Mutating a minibinder against an iron-molybdenum cofactor biosynthesis domain

The target was a dinitrogenase iron-molybdenum cofactor biosynthesis domain-containing protein from Eubacteriales, possibly represented here by a single domain. Its binding site comprised a β-strand, the loop following it, and neighbouring loop and helix residues. Every structure and effect described here was computed, and none rests on a binding measurement.

Target sequence: MRIAVPSHNGDIYKSCANSRQFMIFEVEDERVVSIEKRYSFIKKPEAVADLLYEYNVSVLICNDIGSRTRKAIRDHHIELIPGVIGEVNDAVIRYLSGERIGVPEYMYTCFNDEN

Starting binder, 74 residues: QIIVVIEADGDNGTFVEREREGAKPPALAIPTNEEENAKEILSFLEEEMSEEGFKNLRIEKKDGKYYVVSDPLN

This is the structural model for those sequences.
Amino acid sequence: MRIAVPSHNGDIYKSCANSRQFMIFEVEDERVVSIEKRYSFIKKPEAVADLLYEYNVSVLICNDIGSRTRKAIRDHHIELIPGVIGEVNDAVIRYLSGERIGVPEYMYTCFNDEN
Amino acid sequence: QIIVVIEADGDNGTFVEREREGAKPPALAIPTNEEENAKEILSFLEEEMSEEGFKNLRIEKKDGKYYVVSDPLN
């Protein structure tokens, strides 16, 4: 399975749609087996979801996510864990340990979705 | 020998850092559909990835598409 996190300098980036970098974690048997840094300069909400789908991402861990991007992620059947802040590696480790992370209310909240 | 290279990942302004066996990085060619994205990619590579040592980073236009390119290292 693959987990994507919008990132900047090892921290979760504030805005999913505006992130230039995604850290992609390849996970096997609940262990991280590889990490890739992928870059995108396309600032359209639907484009992020399409790219993560093409990358075979099954889980998106993020902070803020706008309604258009959220809908597109859900339409691709990508599990969405929003409202997470802090270091990328820490969030992934906590998720894989079975800890409930993120803020479930972010699944329904309108944030700034200018992109 | 293992080097880190920047490779285009698709046809519209996406790329990846990968570890490759080899001696020298290949020339860069990142396609994008919009000139503004090409300018942002160029600026990002110059500012954030200067340690990669790209030779003659520039934008080229071909057949209505934009490419952020470098020359191969000798």
């Amino acid at each position: 399975m693959r987990i994507a996190v919008p990132s900047h300098n090892g921290d979760i980036y504030k805005s999913c749609a505006n992130s230039r970098q995604f850290m992609i974690f390849e996970v096997e048997d609940e262990r991280v087996v590889s990490i890739e840094k992928r870059y995108s300069f396309i600032k359209k909400p639907e484009a992020v979801a399409d790219l993560l789908y093409e990358y075979n991402v099954s889980v998106l861990i993020c902070n803020d996510i706008g309604s258009r991007t959220r809908k597109a992620i859900r339409d691709h059947h990508i599990e969405l864990i929003p409202g997470v802040i802090g270091e990328v590696n820490d969030a992934v480790i906590r998720y894989l340990s079975g800890e409930r992370i993120g803020v479930p209310e972010y699944m329904y909240t309108c944030f700034n979705d200018e992109n | 020998q293992i080097i880190v290279v920047i490779e285009a990942d698709g046809d519209n302004g996406t790329f990846v850092e990968r570890e490759r066996e080899g001696a020298k990085p290949p020339a860069l060619a990142i396609p994008t559909n919009e000139e503004e994205n090409a300018k942002e990619i160029l600026s990002f590579l110059e500012e954030e990835m200067s340690e990669e040592g790209f030779k003659n980073l520039r934008i080229e236009k071909k057949d209505g598409k934009y490419y952020v390119v470098s020359d191969p290292l000798n």

In the starting model, the binder's second strand paired with the target's strand, with backbone hydrogen bonds running from binder Gly13, Phe15 and Glu17 to target Phe41, Tyr39 and Lys37, respectively. The binder's first helix lay against target Tyr39 and Phe41, while binder Asp9 and Arg18 formed salt bridges with target Arg38 and Glu36. Each candidate carried several binder mutations and was compared with the best design so far.

1. Asn12→Ala, Arg18→Ala and Phe44→Ser were predicted to destabilize the complex severely, and no reliable binding pose emerged. Loop residue Asn12 had only grazed the target, but Arg18 had supplied a salt bridge and helix residue Phe44 had packed against target Arg20, Tyr39 and Phe41. Small side chains could probably replace neither interaction. The starting design was retained.

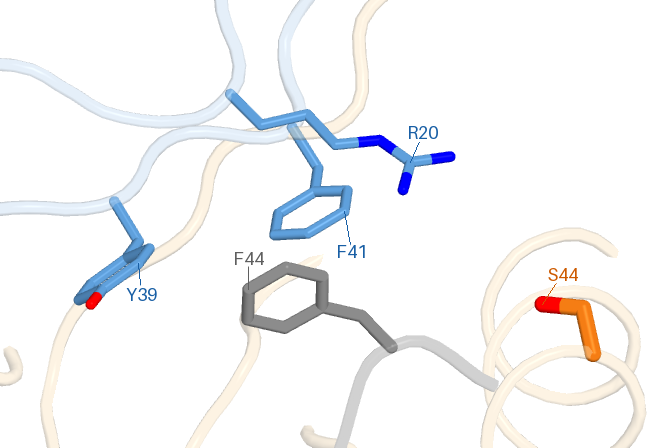
Phe44→Ser overlaid on the earlier pose near target Arg20, Tyr39 and Phe41, with the old side chain gray, the new one orange and target residues blue. These views use one predicted model apiece and draw its polar contacts as dashes; the text counts only contacts that most of the models share.

2. The next candidate combined Thr14→Ser, Phe15→Leu, Pro25→Ile and Asn37→Ser. Strong destabilization was predicted, with no dependable pose, and it was discarded. Thr14 had rested on target Ser40 and Leu51, and Phe15 on target Tyr39 and Phe41, whereas Pro25 and Asn37 made little or no contact. Shrinking two adjacent strand residues may have loosened the packing.

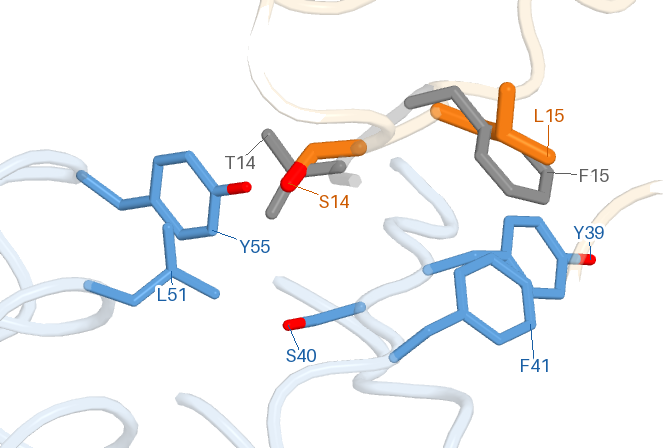
Phe15→Leu and Thr14→Ser with target Tyr39, Ser40, Phe41 and Leu51.

3. With Thr14→Asn, Phe15→Asp, Asn37→Gly and Glu40→Pro, the complex was predicted to be far less stable and could not be modelled with confidence. Aspartate replaced a ring that had touched two target aromatics with a charge. Glycine and proline, both poor helix formers, may also have disturbed the helix where Glu40 had met target Phe41. None was kept.

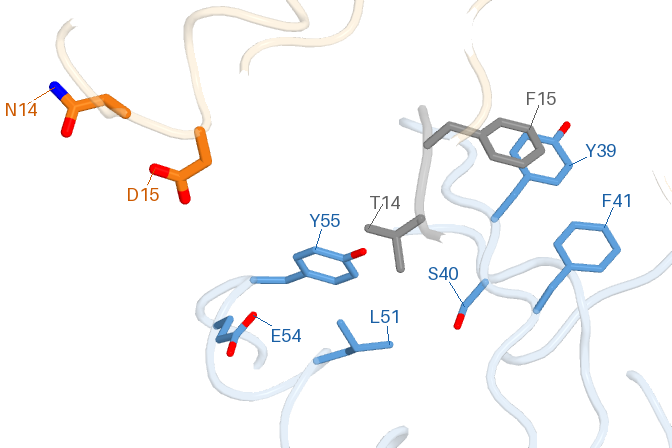
Thr14→Asn and Phe15→Asp overlaid on the earlier pose near target Tyr39, Ser40, Phe41 and Leu51.

4. Arg18→Met, Glu40→Ala and Phe44→Met were predicted to destabilize the complex greatly, leaving its arrangement uncertain, and were dropped. Methionine could not reproduce Arg18's salt bridge or Phe44's flat aromatic face, and alanine offered target Phe41 less surface than Glu40 had. Any of these losses could have contributed.

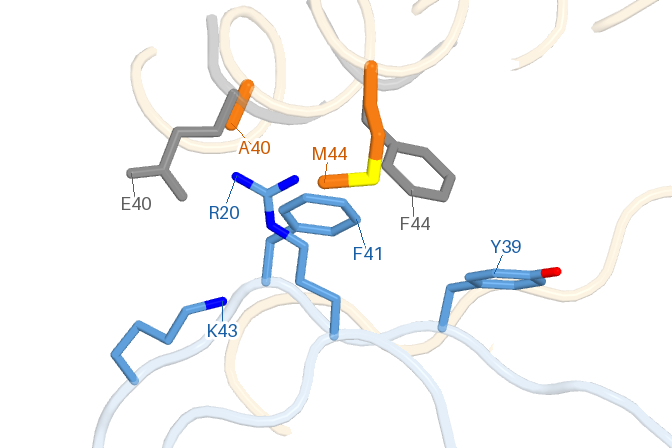
Phe44→Met and Glu40→Ala overlaid on the earlier pose near target Arg20, Tyr39, Phe41 and Lys43.

5. For Glu17→Arg, Arg18→Leu and Ile41→Val, the prediction was a large loss of stability without a credible pose. Glu17 had lain against target Lys37 and hydrogen-bonded to target Tyr39, so arginine there may have been repelled by the lysine. Leucine removed the charge facing target Glu36, and valine shortened a helix side chain touching target Phe41. The candidate was rejected.

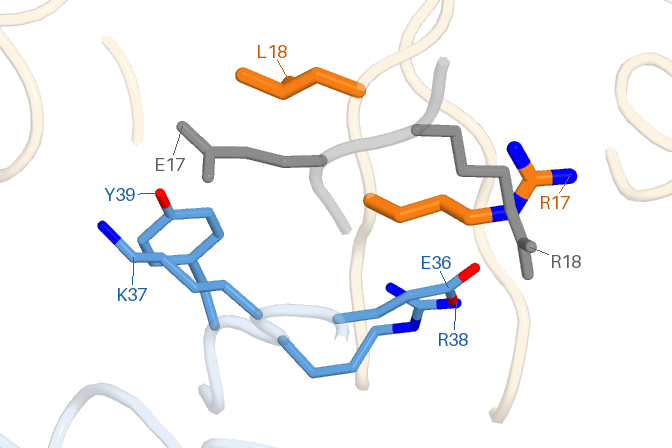
Glu17→Arg and Arg18→Leu with target Glu36, Lys37, Arg38 and Tyr39.

6. Phe15→Tyr, Arg18→Gln and Phe44→Leu were predicted to destabilize the complex sharply, again with no trustworthy pose. Although fairly conservative, they added a hydroxyl to the ring beside target Tyr39 and Phe41, removed the other ring packed there, and neutralized the partner of target Glu36. Their effects could not be separated, and the starting design remained the best so far.

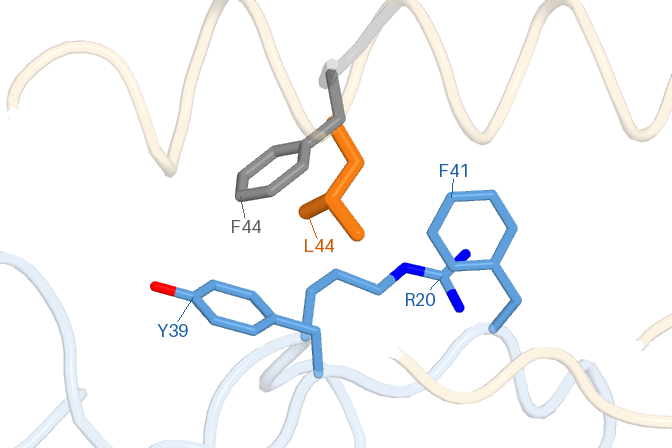
Phe44→Leu with target Arg20, Tyr39 and Phe41.

7. Asn12→Asp, Met49→Leu and Pro72→Ala were predicted to stabilize the complex, and all were carried forward. Leu49 packed against target Tyr39 as methionine had, Asp12 still only brushed target Ile42, and position 72 stayed out of contact. The gains lay elsewhere: binder Thr14 reached target Ile42, Asn37 packed against target Phe41, and Glu40 formed a salt bridge with target Arg20. The interface may have settled more closely, though no single mutation could be credited.

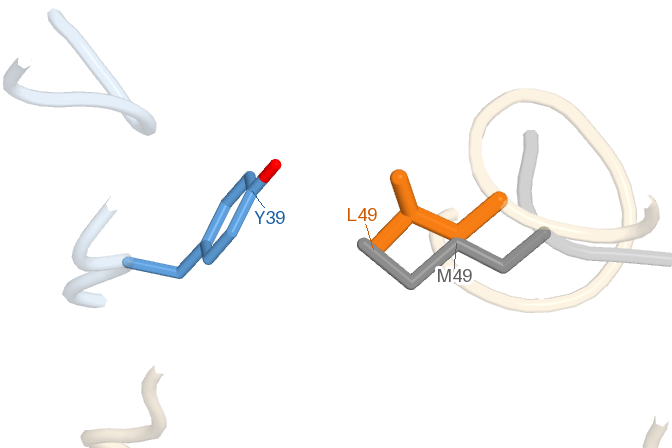
Met49→Leu with target Tyr39.

8. Asp12→Glu, Asn33→Val, Asn37→Gln and Phe44→Tyr brought a predicted gain in stability, making this the best design so far. Tyr44 kept the packing on target Tyr39 and Phe41 and restored contact with target Arg20, plausibly because it retained the ring while adding a polar tip. Gln37 preserved a hydrogen bond that Asn37 had by then made to the target Phe41 backbone, but packed less. Glu12 hardly touched the target, and Val33 had no lasting contact. There were also costs: binder Asp9 lost its hydrogen bond to target Tyr55, Glu17 lost its packing on target Tyr39, and Asp11 approached the like-charged target Glu54.

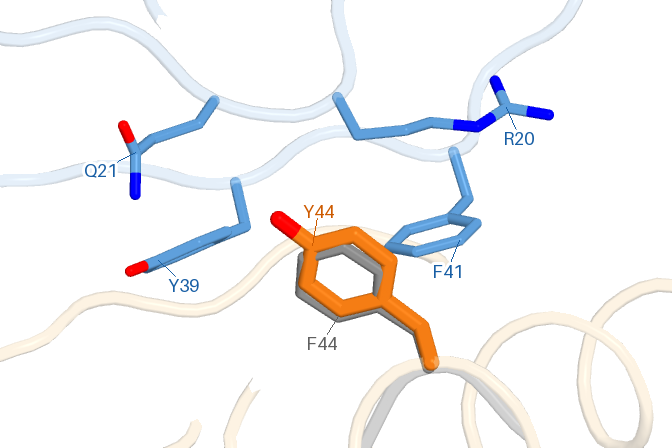
Phe44→Tyr with target Arg20, Gln21, Tyr39 and Phe41.

9. Thr14→Ser, Glu17→Met, Gln37→Asn and Tyr44→Phe were predicted to destabilize the complex substantially and were not adopted. Ser14 only skimmed target Ser40, Ile42 and Leu51, where threonine had packed. Met17 kept the backbone bond to target Lys37 but lost the hydrogen bond to target Tyr39, and binder Gly13 lost its backbone bond to target Phe41. The reversions at 37 and 44 preserved their contacts, making the strand mutations the likelier cause.

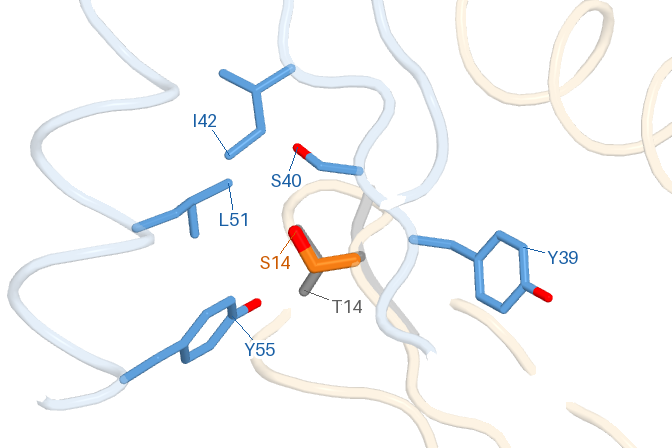
Thr14→Ser with target Ser40, Ile42 and Leu51.

10. A large predicted destabilization followed Gln37→His and Glu48→Arg, both in the helix, and neither was kept. Arg48 gained a hydrogen bond to target His8, but His37 lost glutamine's bond to the target Phe41 backbone. Binder Gly13 also lost its bond to that residue, and Thr14 left target Ile42. An amide at 37 may therefore have helped hold the binder against the target loop.

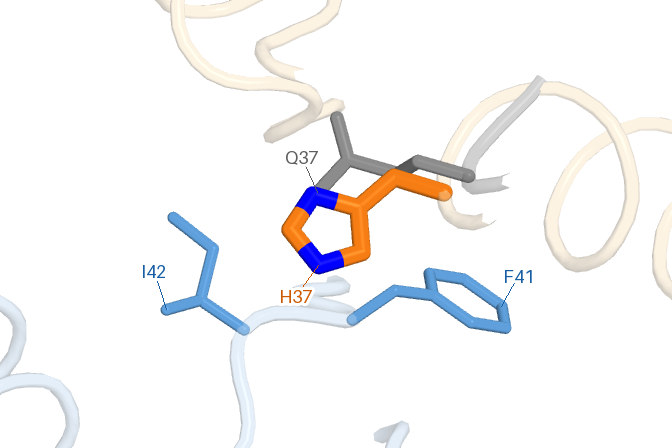
Gln37→His with target Phe41 and Ile42.

11. Arg18→Glu, Tyr44→Arg and Leu49→Asn were predicted to destabilize the complex drastically, yielded no convincing pose, and were discarded. In the earlier arrangement, Glu18 would have faced target Glu36 and Arg44 would have neighboured target Arg20, suggesting repulsion at both places. Asparagine also replaced the hydrophobic side chain that had rested on target Tyr39.

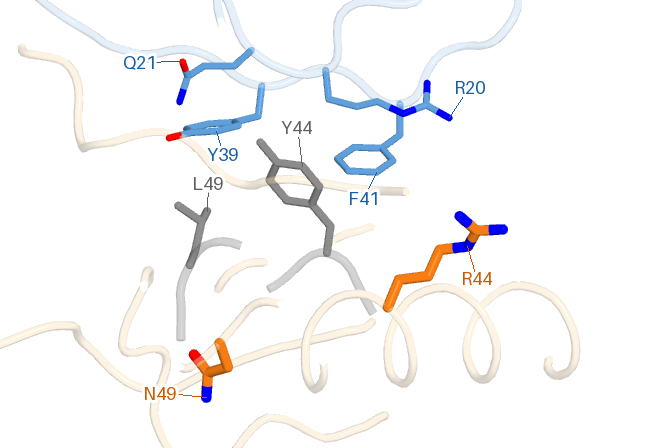
Tyr44→Arg and Leu49→Asn overlaid on the earlier pose near target Arg20, Tyr39 and Phe41.

12. Ile2→Lys and Ile6→Leu, in the binder's first strand, left predicted stability essentially unchanged. Neither isoleucine had made a lasting contact. Lys2 made none either, and Leu6 only brushed target Tyr39, consistent with a peripheral role for this strand in binding. Candidate 8 remained the best design so far.

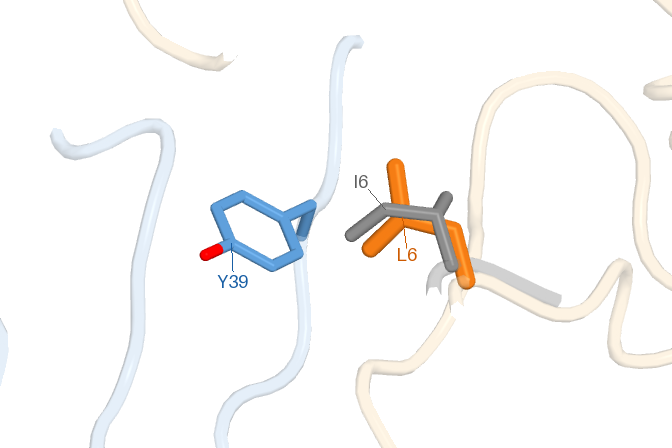
Ile6→Leu with target Tyr39.

13. Gly13→Ala, Val16→Gln and Gln37→Met were predicted to destabilize the complex heavily, with no reliable pose, and were rejected. Gly13 had hydrogen-bonded to the target Phe41 backbone, possibly in a geometry that left no room for a side chain. Glutamine replaced the strand-favoring valine packed on target Glu36 and Arg38, and methionine lacked Gln37's hydrogen-bonding amide.

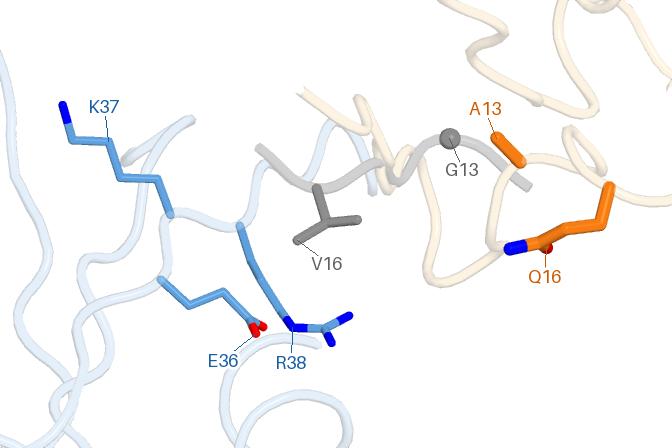
Gly13→Ala and Val16→Gln overlaid on the earlier pose near target Glu36, Lys37 and Arg38.

14. Ile6→Leu together with Glu52→Phe was predicted to stabilize the complex, giving a new best design so far. Leu6 again grazed target Tyr39, and helix residue 52 had no lasting target contact before or after. Elsewhere, binder Asp9 regained its bond to target Tyr55, Glu12 packed on target Ile42, Glu17 packed on target Tyr39, and Asp11 no longer lay near target Glu54. Since Leu6 had brought no gain alongside Lys2, Phe52 may have contributed indirectly, but its contacts did not explain how.

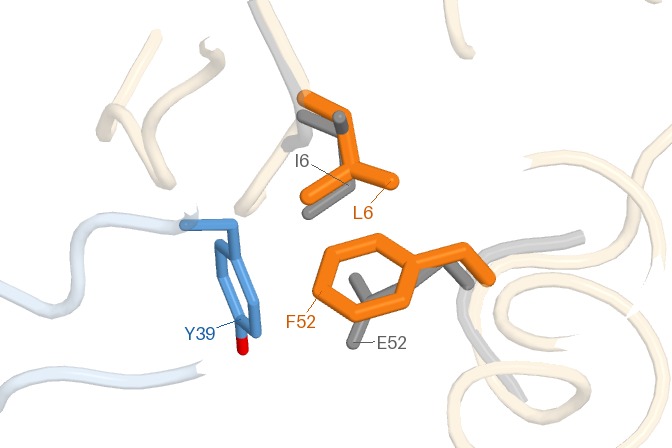
Ile6→Leu and Glu52→Phe with target Tyr39.

15. Glu17→Leu and Ile41→Leu were predicted to make the complex much less stable and were dropped. Leu41 still packed against target Phe41. Leu17 touched target Tyr39 but lost the hydrogen bond to it, along with both the packing and the backbone bond to target Lys37. As with Met17, hydrophobic contact seemed a poor substitute for glutamate's polar interactions.

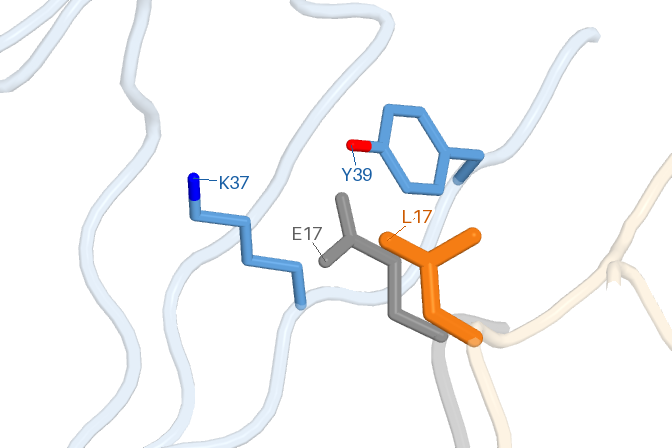
Glu17→Leu with target Lys37 and Tyr39.

16. Ile2→Leu, Glu12→Asn and Glu47→Lys made no appreciable difference to predicted stability and were not carried forward. Positions 2 and 47 remained out of contact, and Asn12 packed against target Ile42 as glutamate had. That loop contact apparently did not require a negative charge.

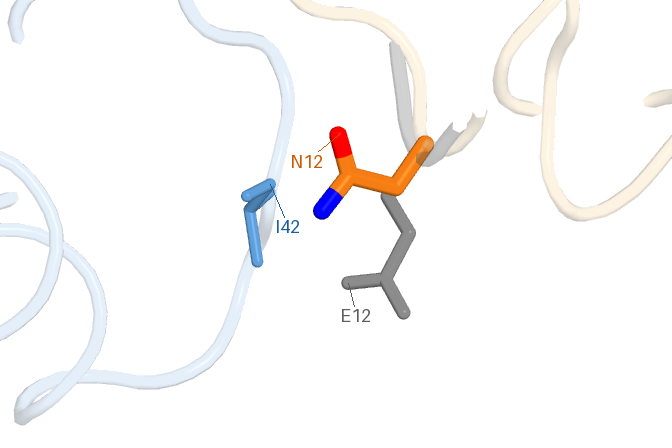
Glu12→Asn with target Ile42.

17. Gly13→Glu, Val16→Phe, Arg18→His and Glu48→Gln were predicted to destabilize the complex profoundly, left the pose undetermined, and were rejected. Larger side chains at 13 and 16 may have crowded the strand pairing, and short, mostly neutral histidine was unlikely to sustain the salt bridge to target Glu36. Glu48 had by then been hydrogen-bonded to target His8, but whether glutamine could do likewise was unknown.

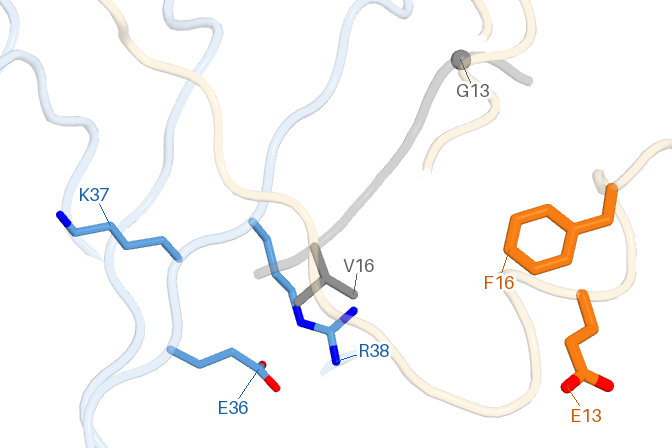
Gly13→Glu and Val16→Phe overlaid on the earlier pose near target Glu36, Lys37 and Arg38.

Candidate 14 was the best design overall, with a confidently modelled interface and a complex predicted to be far more stable than the starting one. Relative to the start, it carried Ile6→Leu, Asn12→Glu, Asn33→Val, Asn37→Gln, Phe44→Tyr, Met49→Leu, Glu52→Phe and Pro72→Ala.

Final binder: QIIVVLEADGDEGTFVEREREGAKPPALAIPTVEEEQAKEILSYLEEELSEFGFKNLRIEKKDGKYYVVSDALN

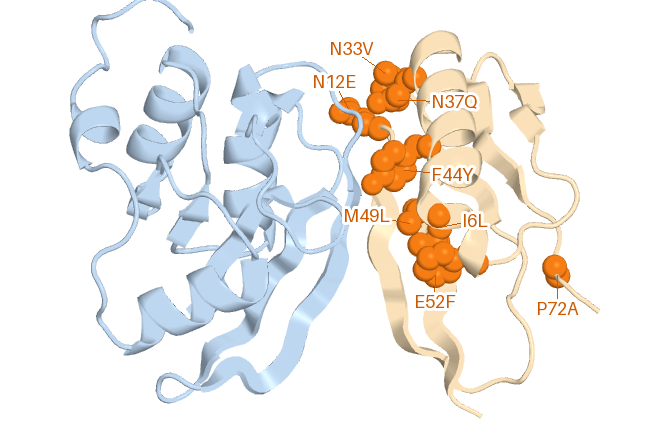
The whole final complex, with the target pale blue, the binder pale orange and side chains differing from the start as orange spheres.

The predictions favored a binder that paired with the target backbone from Lys37 to Phe41. Along that edge they favored glycine at binder position 13, threonine at 14 against target Ser40, Ile42 and Leu51, phenylalanine at 15 against target Tyr39 and Phe41, and valine at 16. Complementary charges completed the edge: binder Glu17 beside target Lys37 and Tyr39, Arg18 opposite target Glu36, and Asp9 opposite target Arg38.

On the binder helix, the predictions favored an aromatic ring at 44 and hydrophobic side chains at 41 and 49 to cover target Tyr39 and Phe41. They also favored an amide at 37 for the target Phe41 backbone and glutamate at 40 for target Arg20 and Lys43. Binder positions 2, 12 and 47 tolerated some variation. Because mutations came in groups, each preference remained an inference, but the changes to avoid were replacing binder residues 13 to 18, removing the ring at 44 or the amide at 37, and turning a salt bridge into a meeting of like charges.